The target was a eukaryotic glutaredoxin: MALAKAKEIVASNPIVVFNKSYCPYCVAVKELLRKLGATYKVIELNTESDGSEIQASLKEWTGQHIVPNVFIGGKHIGGCDDN

The starting antibody Fv, numbered sequentially along each chain, was: VH: EVKLVESGGGLVKLGGSLKLSCAASGFTFDNYVMSWVRQTPEKRLELVAAISLDGSFTYYPDTVKGLFTISRDNAKNTLYLQMSRLKSEDTALYYCTRDKFALFPLGIFAYWGQGTSVTVSS VL: DIVLTQSTSSLSASLGDRVTITCRASQDEPGDLSWYQQRPDGTVKLLIYYDSTLASGVPSRFSGSGSGTDYSLTITNLEQEDIATYFCQQYSDYGPLTFGGGTKLEIK

Predicted starting complex, target first:
Amino acid sequence: MALAKAKEIVASNPIVVFNKSYCPYCVAVKELLRKLGATYKVIELNTESDGSEIQASLKEWTGQHIVPNVFIGGKHIGGCDDN
Amino acid sequence: EVKLVESGGGLVKLGGSLKLSCAASGFTFDNYVMSWVRQTPEKRLELVAAISLDGSFTYYPDTVKGLFTISRDNAKNTLYLQMSRLKSEDTALYYCTRDKFALFPLGIFAYWGQGTSVTVSS
Amino acid sequence: DIVLTQSTSSLSASLGDRVTITCRASQDEPGDLSWYQQRPDGTVKLLIYYDSTLASGVPSRFSGSGSGTDYSLTITNLEQEDIATYFCQQYSDYGPLTFGGGTKLEIK
């Protein structure tokens, strides 16, 4: 259920950021996305009722548990050393 | 090849100030979050500062907040750490580090310099 | 804050041995775990990230495992160049990134 929900969100939006409101590095990601002017969807895991289950599903799916967890064009961004 | 070369360490008196530099090469400097990690004489590692791509966001643990200032000059590919009101607890080997991933940092320190030593004496 | 405890501060082994270095997190929700090698000359190298993913250029005789609070680094077929101190490191979503106290590996 949580994995299918995460995959649907990623498939439906050009850029998706799975986030927590008070995450220190999430401010840096918001700044970058603002500078890019891109349309993006933010999922605030700390305010979602199933946020912990979604985060666990992202670890299983992508290998990355920690936030910010970013998808661009349906592709997980967290294994790239360049842009 | 990625290279990080720290400088500016030395012997400094209690309450003094010191500015560390890290010269970076072999990568697009302004695409990466940069950090300073120190190793105490007890061999413990601590993150002491991190800075976003353009310098607009900085992070410090409470132990150095208000005392250390991280900055970067992207035109010169150089990272800095300004240290003030130095205490004996600040004696350490200071490493410049780069995060593994461009743009979206995860606190994974893929590249480290050789370190620059800071000794705070009474 | 998450405290990482490496219960063994020093470890002696023979060339060719299999060694396991442990790291225990103080809470069940650490971030992803990384392992670093610090050589005697002070140079530091990333070995493992995302708990078990081998960093580029690291020999396959290194491996990481674990989940929850209990993690380990395993080195097989121990070589002279593996003399080093090994640190675990975690990143939590909320803040302080922390390191374990280190485990010094010596060859007998």

Every structure and binding effect described here is a computational prediction, not a measurement.

## Design 1: CDR-H3 and CDR-L1

Substituting heavy-chain Phe101 to His and light-chain Gly31 to Phe was predicted to improve binding. The starting antibody could not be placed reliably on the target, but this design could. His101 lay against target Ile77 and Gly78, while the backbone of Phe31 hydrogen-bonded to target His65. Neither substitution could be credited alone, and both entered the parent sequence, the best design so far.

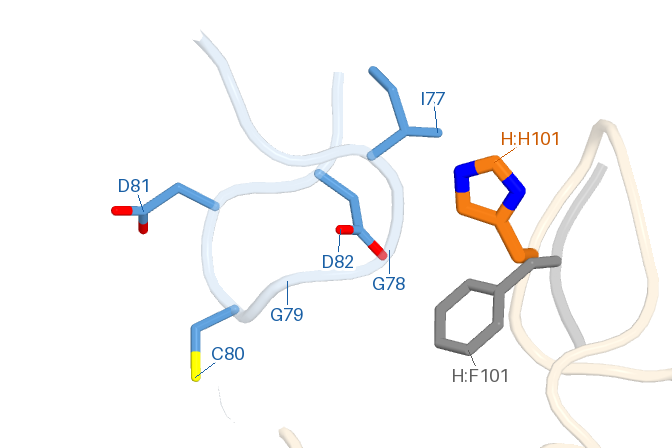
Heavy-chain Phe101 to His beside target Ile77 and Gly78, with the old side chain gray, the new one orange and target residues blue. Here and below, any dashes link polar atoms that lie close in one sampled model; the text goes by what most predictions agree on, which may be fewer bonds.

## Design 2: Two asparagines

Heavy-chain Leu103 to Asn with light-chain Asp32 to Asn gave a far poorer predicted binder, with no reliable binding mode. Leu103, in CDR-H3, had only grazed target Leu32. Light-chain Asp32, in CDR-L1, had formed a salt bridge with target Lys59, rested against Gln64, His65 and Ile66, and hydrogen-bonded to the backbone of the last two. Losing its charge was the likelier cause, though this was not isolated.

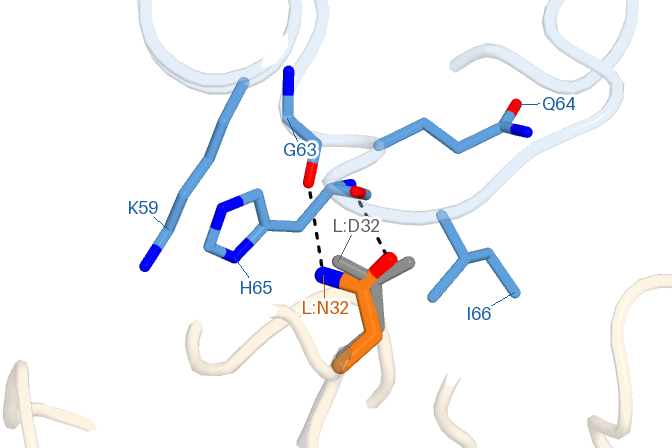
Light-chain Asp32 to Asn near target Lys59 and Gln64 to Ile66.

## Design 3: Light-chain positions 30 and 32

Light-chain Pro30 to Leu and Asp32 to Asn were together predicted to impair binding severely. Pro30 had sat against target Gln55 and His65, and its ring may have stiffened CDR-L1. The complex again became uncertain, strengthening the suspicion that an amide could not replace the Asp32 carboxylate.

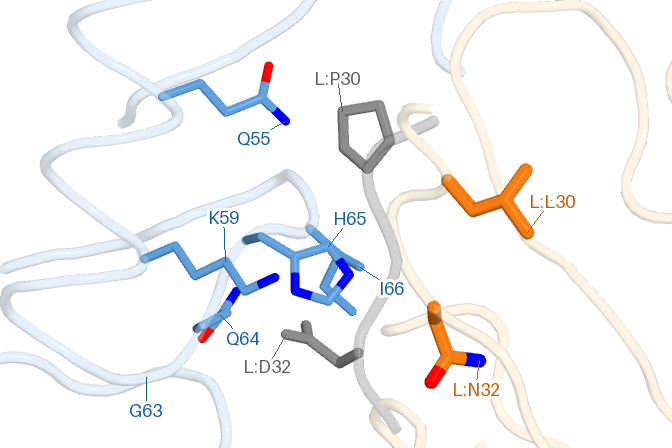
Light-chain Pro30 to Leu and Asp32 to Asn near target Gln55, Lys59 and His65.

## Design 4: Adjacent tyrosines

Light-chain Tyr49 to Ile combined with Tyr50 to Glu was predicted to be deleterious. The framework residue Tyr49 had only brushed target Gly79 and Cys80, whereas Tyr50, in CDR-L2, had covered Gly63, Gln64 and Gly78 and hydrogen-bonded to the Gly78 backbone. Glycines leave backbone exposed, which suits a flat ring. Without the two tyrosines, no dependable complex emerged.

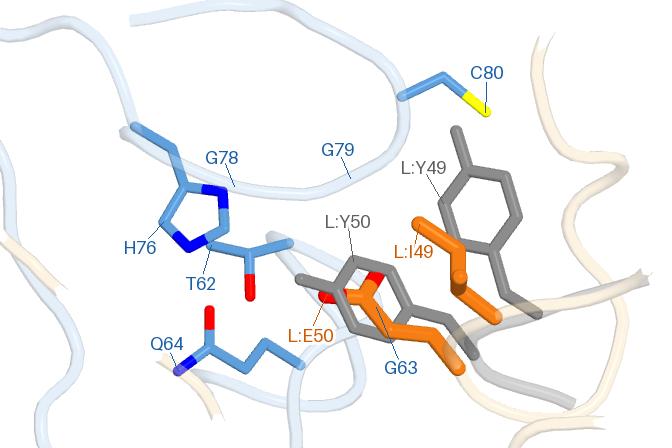
Light-chain Tyr49 to Ile and Tyr50 to Glu near target Gly63, Gln64 and Gly78 to Cys80.

## Design 5: Light-chain position 50

On its own, light-chain Tyr50 to Asn scored far below the parent sequence in predicted binding, and the antibody's placement became unreliable. Asparagine can form hydrogen bonds, but it probably lacked the reach and surface to span target Gly63 and Gly78.

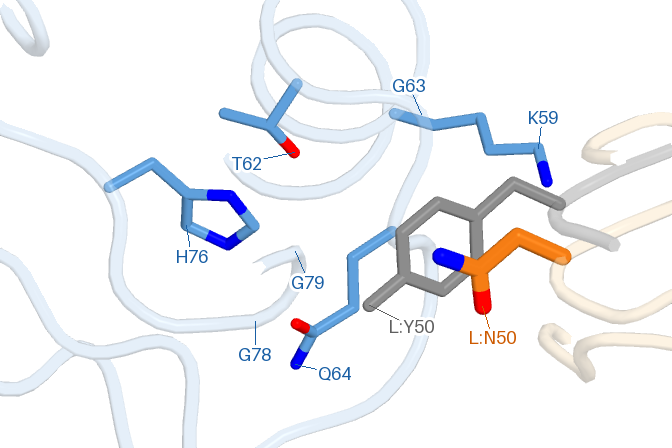
Light-chain Tyr50 to Asn near target Gly63, Gln64 and Gly78.

## Design 6: CDR-L2 and CDR-L3

Pairing light-chain Tyr50 to Leu with Asp93 to Val was predicted to be highly damaging. Asp93, in CDR-L3, had made a salt bridge with target Lys20 and hydrogen bonds to Gln55 and the Val67 backbone. Valine could supply none of these, nor could leucine replace the Tyr50 hydroxyl. Either loss might explain why no credible complex remained.

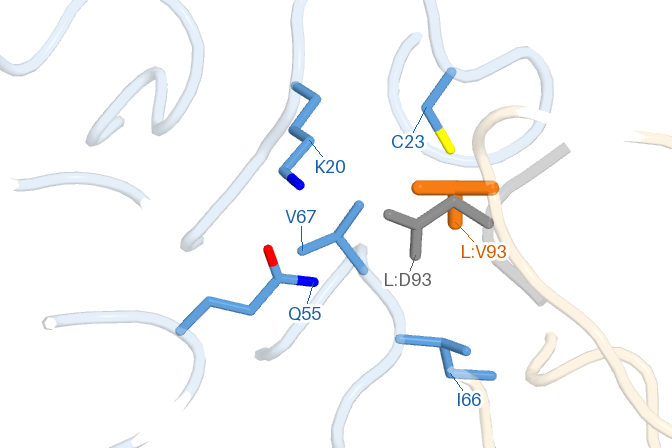
Light-chain Asp93 to Val near target Lys20, Gln55 and Val67.

## Design 7: Light-chain positions 32 and 94

Light-chain Asp32 to Arg with Tyr94 to Val yielded a much poorer predicted binder that could not be positioned with confidence. Arginine put a long, positive side chain where aspartate had paired with target Lys59, inviting repulsion and crowding. Valine also removed the CDR-L3 ring that had leaned on target Tyr22.

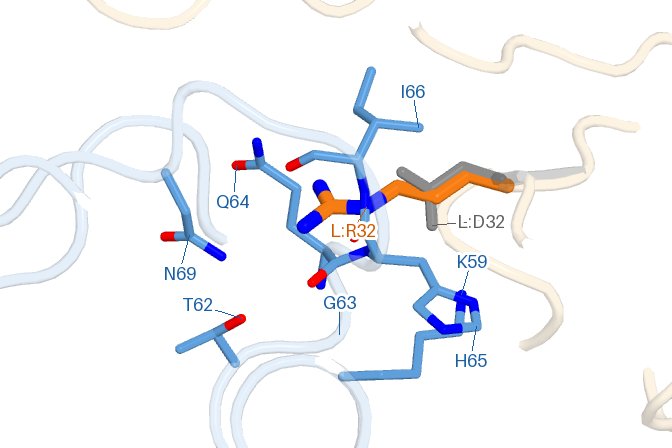
Light-chain Asp32 to Arg, laid onto the earlier design's pose, near target Lys59 and Gln64 to Ile66.

## Design 8: CDR-H2 and CDR-L3

Heavy-chain Phe57 to Tyr and light-chain Tyr91 to Ile were jointly predicted to be advantageous. Phe57 had made no consistent target contact, but Tyr57 settled against target Pro24. Ile91 kept its predecessor's contact with target Ile66, an aliphatic pairing that needed no hydroxyl. Elsewhere, heavy-chain Lys100 lost a salt bridge to target Asp82. Both substitutions joined the parent sequence, their separate contributions unknown.

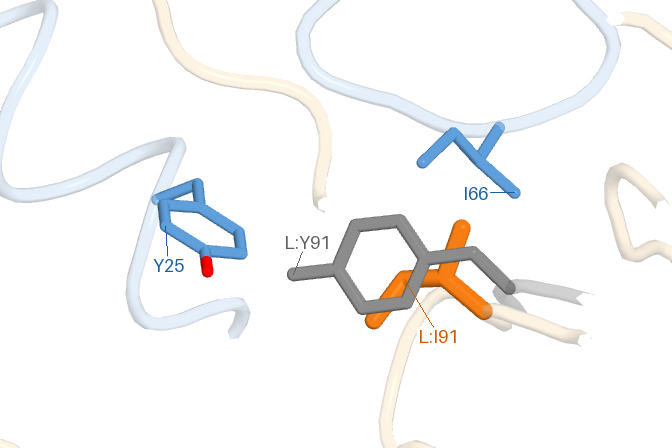
Light-chain Tyr91 to Ile, with target Tyr25 and Ile66.

## Design 9: Light-chain positions 30 and 31

Light-chain Pro30 to Asp with Phe31 to Ser scored below the new parent sequence in predicted binding. Asp30 stayed against target Gln55 and His65, adding a hydrogen bond to His65 and a salt bridge to Lys20, and Ser31 kept its backbone bond to His65. Light-chain Tyr94 gained a hydrogen bond to target Lys20, while light-chain Asp93 left Ile66. These mostly added contacts did not explain the decline; a more flexible loop was one possibility.

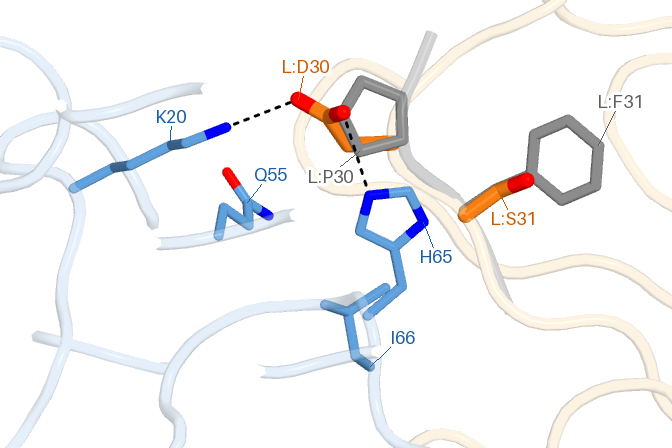
Light-chain Pro30 to Asp and Phe31 to Ser near target Lys20, Gln55 and His65.

## Design 10: Two aspartates

Light-chain Phe31 to Asp and Ser92 to Asp were predicted to impair binding greatly, leaving the complex unresolved. Phe31 had bonded to target His65 through its backbone, and Ser92 had scarcely reached target Ile66, so lost side-chain contacts explained little. The new charges, next to light-chain Asp32 and Asp93, may have made the loops repel each other.

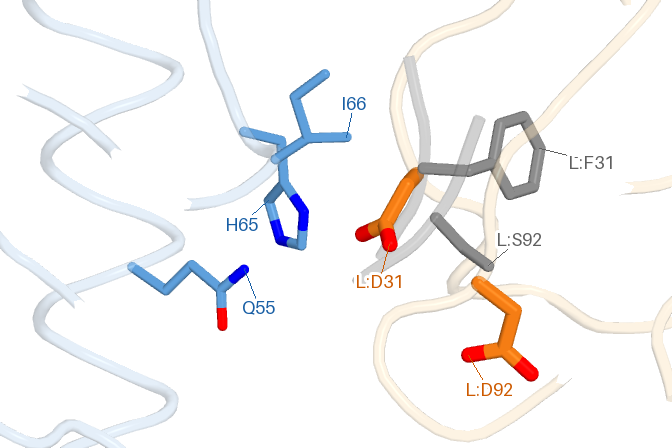
Light-chain Phe31 to Asp and Ser92 to Asp near target Gln55, His65 and Ile66.

## Design 11: An amide at position 93

Light-chain Asp93 to Gln was predicted to be damaging. The longer, neutral side chain still touched target Val67 but gave up the salt bridge to Lys20, the hydrogen bonds to Gln55 and the Val67 backbone, and contact with Ile66. Light-chain Asp32 also lost its salt bridge to target Lys59, while light-chain Tyr50 gained contact with His76. Polarity alone appeared insufficient at position 93.

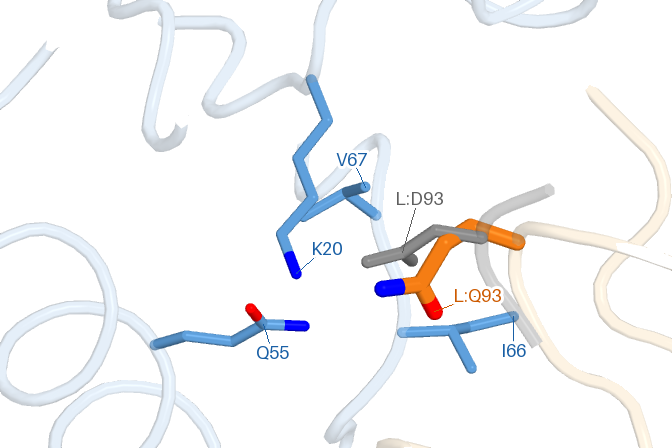
Light-chain Asp93 to Gln near target Lys20, Gln55, Ile66 and Val67.

## Design 12: An indole at position 93

Light-chain Asp93 to Trp produced a far poorer predicted binder with no trustworthy orientation. The bulky ring could not pair with the charge of target Lys20 and probably crowded the polar site between Gln55 and Val67.

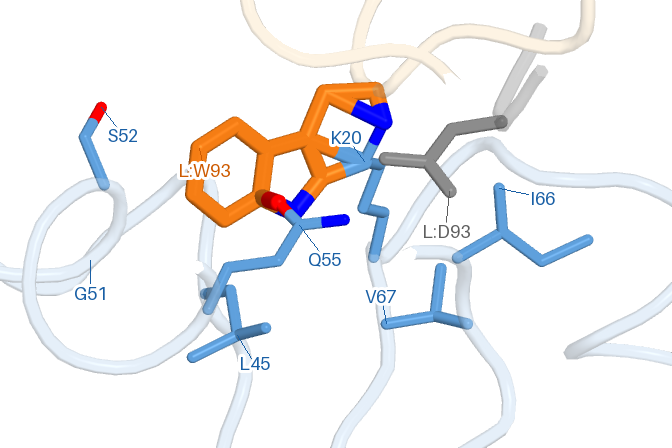
Light-chain Asp93 to Trp near target Lys20, Gln55 and Val67.

## Design 13: A thioether at position 93

Light-chain Asp93 to Met was predicted to be strongly deleterious. Although methionine is slimmer and more flexible than tryptophan, the binding mode was again lost. Bulk was therefore unlikely to be the whole problem: every replacement here had removed a short carboxylate suited to target Lys20, Gln55 and the Val67 backbone.

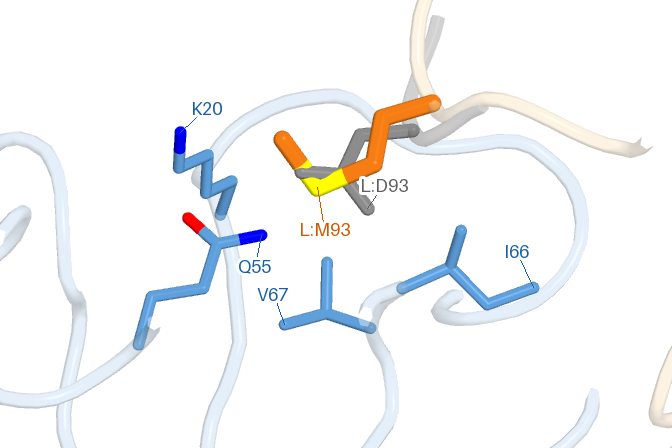
Light-chain Asp93 to Met near target Lys20, Gln55 and Val67.

## Design 14: Larger side chains

Light-chain Asp32 to Glu with Tyr50 to Trp scored far below the parent sequence in predicted binding. Charge and aromaticity were preserved, yet no convincing complex formed. The longer glutamate may have overshot the backbone of target His65 and Ile66, or tryptophan may have missed the hydrogen bonds Tyr50 now made to target Gln64 and the Gly78 backbone.

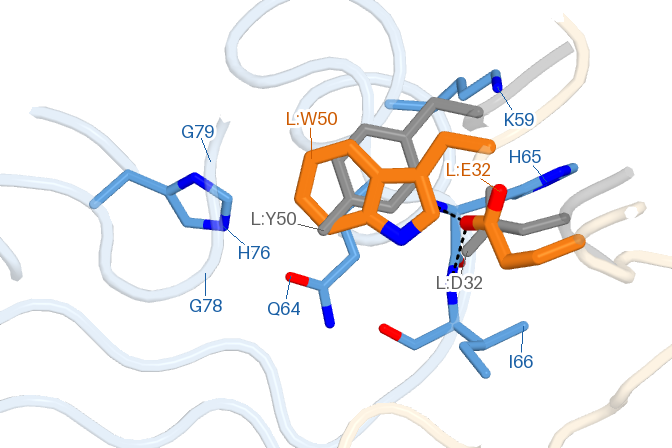
Light-chain Asp32 to Glu and Tyr50 to Trp near target Lys59, Gln64 to Ile66 and Gly78.

## Design 15: Serine at position 50

Light-chain Tyr50 to Ser was predicted to impair binding. The complex persisted, but serine only skimmed target Lys59 and Gly63, without the bonds to Gln64 and Gly78. Heavy-chain Tyr57 also left target Pro24, and light-chain Asp93 left Ile66. A hydroxyl apparently needed the tyrosine ring to carry it into place.

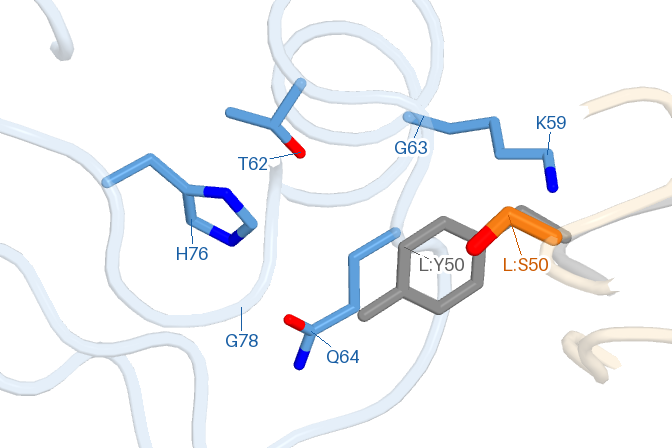
Light-chain Tyr50 to Ser near target Lys59, Gly63, Gln64 and Gly78.

## Design 16: Light-chain positions 51 and 92

Light-chain Asp51 to Leu with Ser92 to Arg made a poorer predicted binder. Asp51, in CDR-L2, had formed a salt bridge with target Lys59, which leucine hardly reached. Arg92, like serine, had only marginal contact with target Ile66. The lost charge pair was the more evident explanation, although the arginine may have contributed.

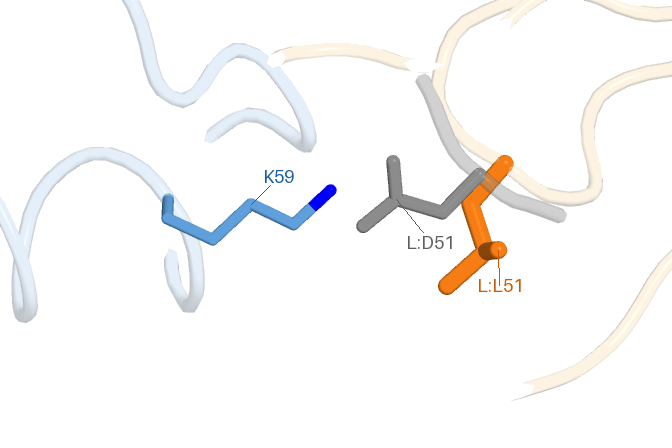
Light-chain Asp51 to Leu beside target Lys59.

## Design 17: Arginine at position 94

Light-chain Tyr94 to Arg was predicted to be neutral, and the parent sequence was retained. Tyr94 had lain against target Lys20 and Tyr22 and hydrogen-bonded to the Ser21 backbone; arginine kept only the Tyr22 contact. Heavy-chain Lys100 meanwhile gained a salt bridge to target Asp81. Either this compensated, or the tyrosine's contacts had been worth little.

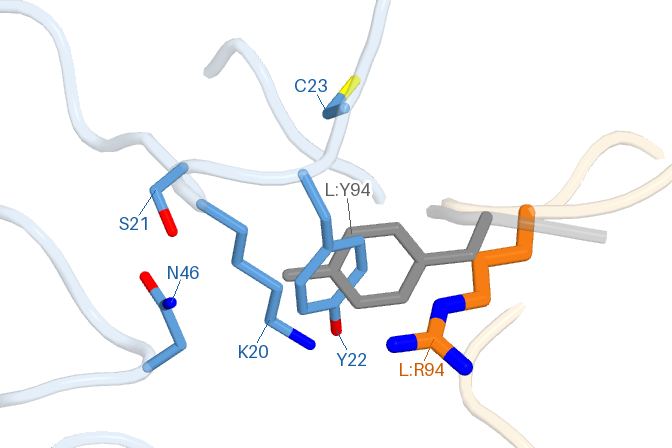
Light-chain Tyr94 to Arg near target Lys20, Ser21 and Tyr22.

## Design 18: Glycine at position 94

Light-chain Tyr94 to Gly was predicted to be beneficial and was carried forward. The contacts with target Lys20, Ser21 and Tyr22 gave way to light ones with Cys23, Pro24, Tyr25 and Val67. Heavy-chain Tyr57 lost contact with target Pro24, heavy-chain Phe104 with Ile77, and light-chain Asp93 with Ile66. The contacts alone did not account for the gain, but removing the side chain may have let CDR-L3 settle more comfortably against the target.

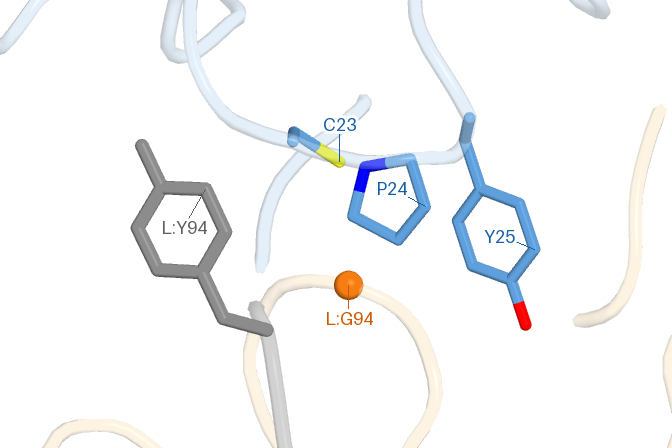
Light-chain Tyr94 to Gly near target Cys23, Pro24 and Tyr25, with the old binder laid onto the new pose.

## The resulting antibody

Design 18 was the best overall and a far better predicted binder than the start, although its modelled interface was only moderately certain. It carried heavy-chain Tyr57 and His101 and light-chain Phe31, Ile91 and Gly94.

Its sequence was: VH: EVKLVESGGGLVKLGGSLKLSCAASGFTFDNYVMSWVRQTPEKRLELVAAISLDGSYTYYPDTVKGLFTISRDNAKNTLYLQMSRLKSEDTALYYCTRDKHALFPLGIFAYWGQGTSVTVSS VL: DIVLTQSTSSLSASLGDRVTITCRASQDEPFDLSWYQQRPDGTVKLLIYYDSTLASGVPSRFSGSGSGTDYSLTITNLEQEDIATYFCQQISDGGPLTFGGGTKLEIK

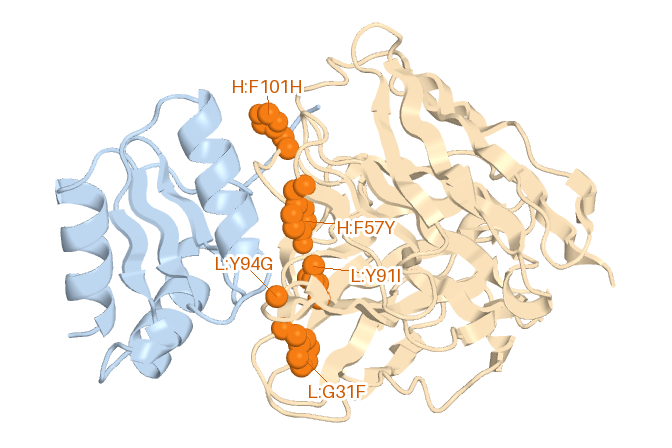
The final complex, with the target pale blue, the binder pale orange and side chains that differ from the start as orange spheres.

## What the predictions favored

The clearest preferences were in the light chain. Position 93 called for a short carboxylate facing target Lys20, Gln55 and the Val67 backbone, and position 50 for a tyrosine spanning target Gly63, Gln64 and Gly78. Light-chain Asp32 against the backbone of target His65 and Ile66, Asp51 paired with target Lys59, and Pro30 beside target Gln55 and His65 also seemed worth keeping, although none was changed alone. Light-chain Ile91 offered a nonpolar partner for target Ile66, and glycine was the best residue tried at position 94.

The heavy chain supplied a largely nonpolar face, with Phe104 against target Val29, Pro68 and Val70, Leu103 against Leu32, and Tyr57 against Tyr25 and Ala28. Heavy-chain Asp54 paired with target Lys35, and heavy-chain Lys100 bonded to the Gly79 backbone. These roles rested mostly on the modelled structure, with little testing by substitution.

The predictions argued against neutralizing or enlarging the contacting light-chain aspartates, replacing Tyr50, or adding more acids beside Asp32 and Asp93. They favored a close match of charge, length and shape over simply adding contacts.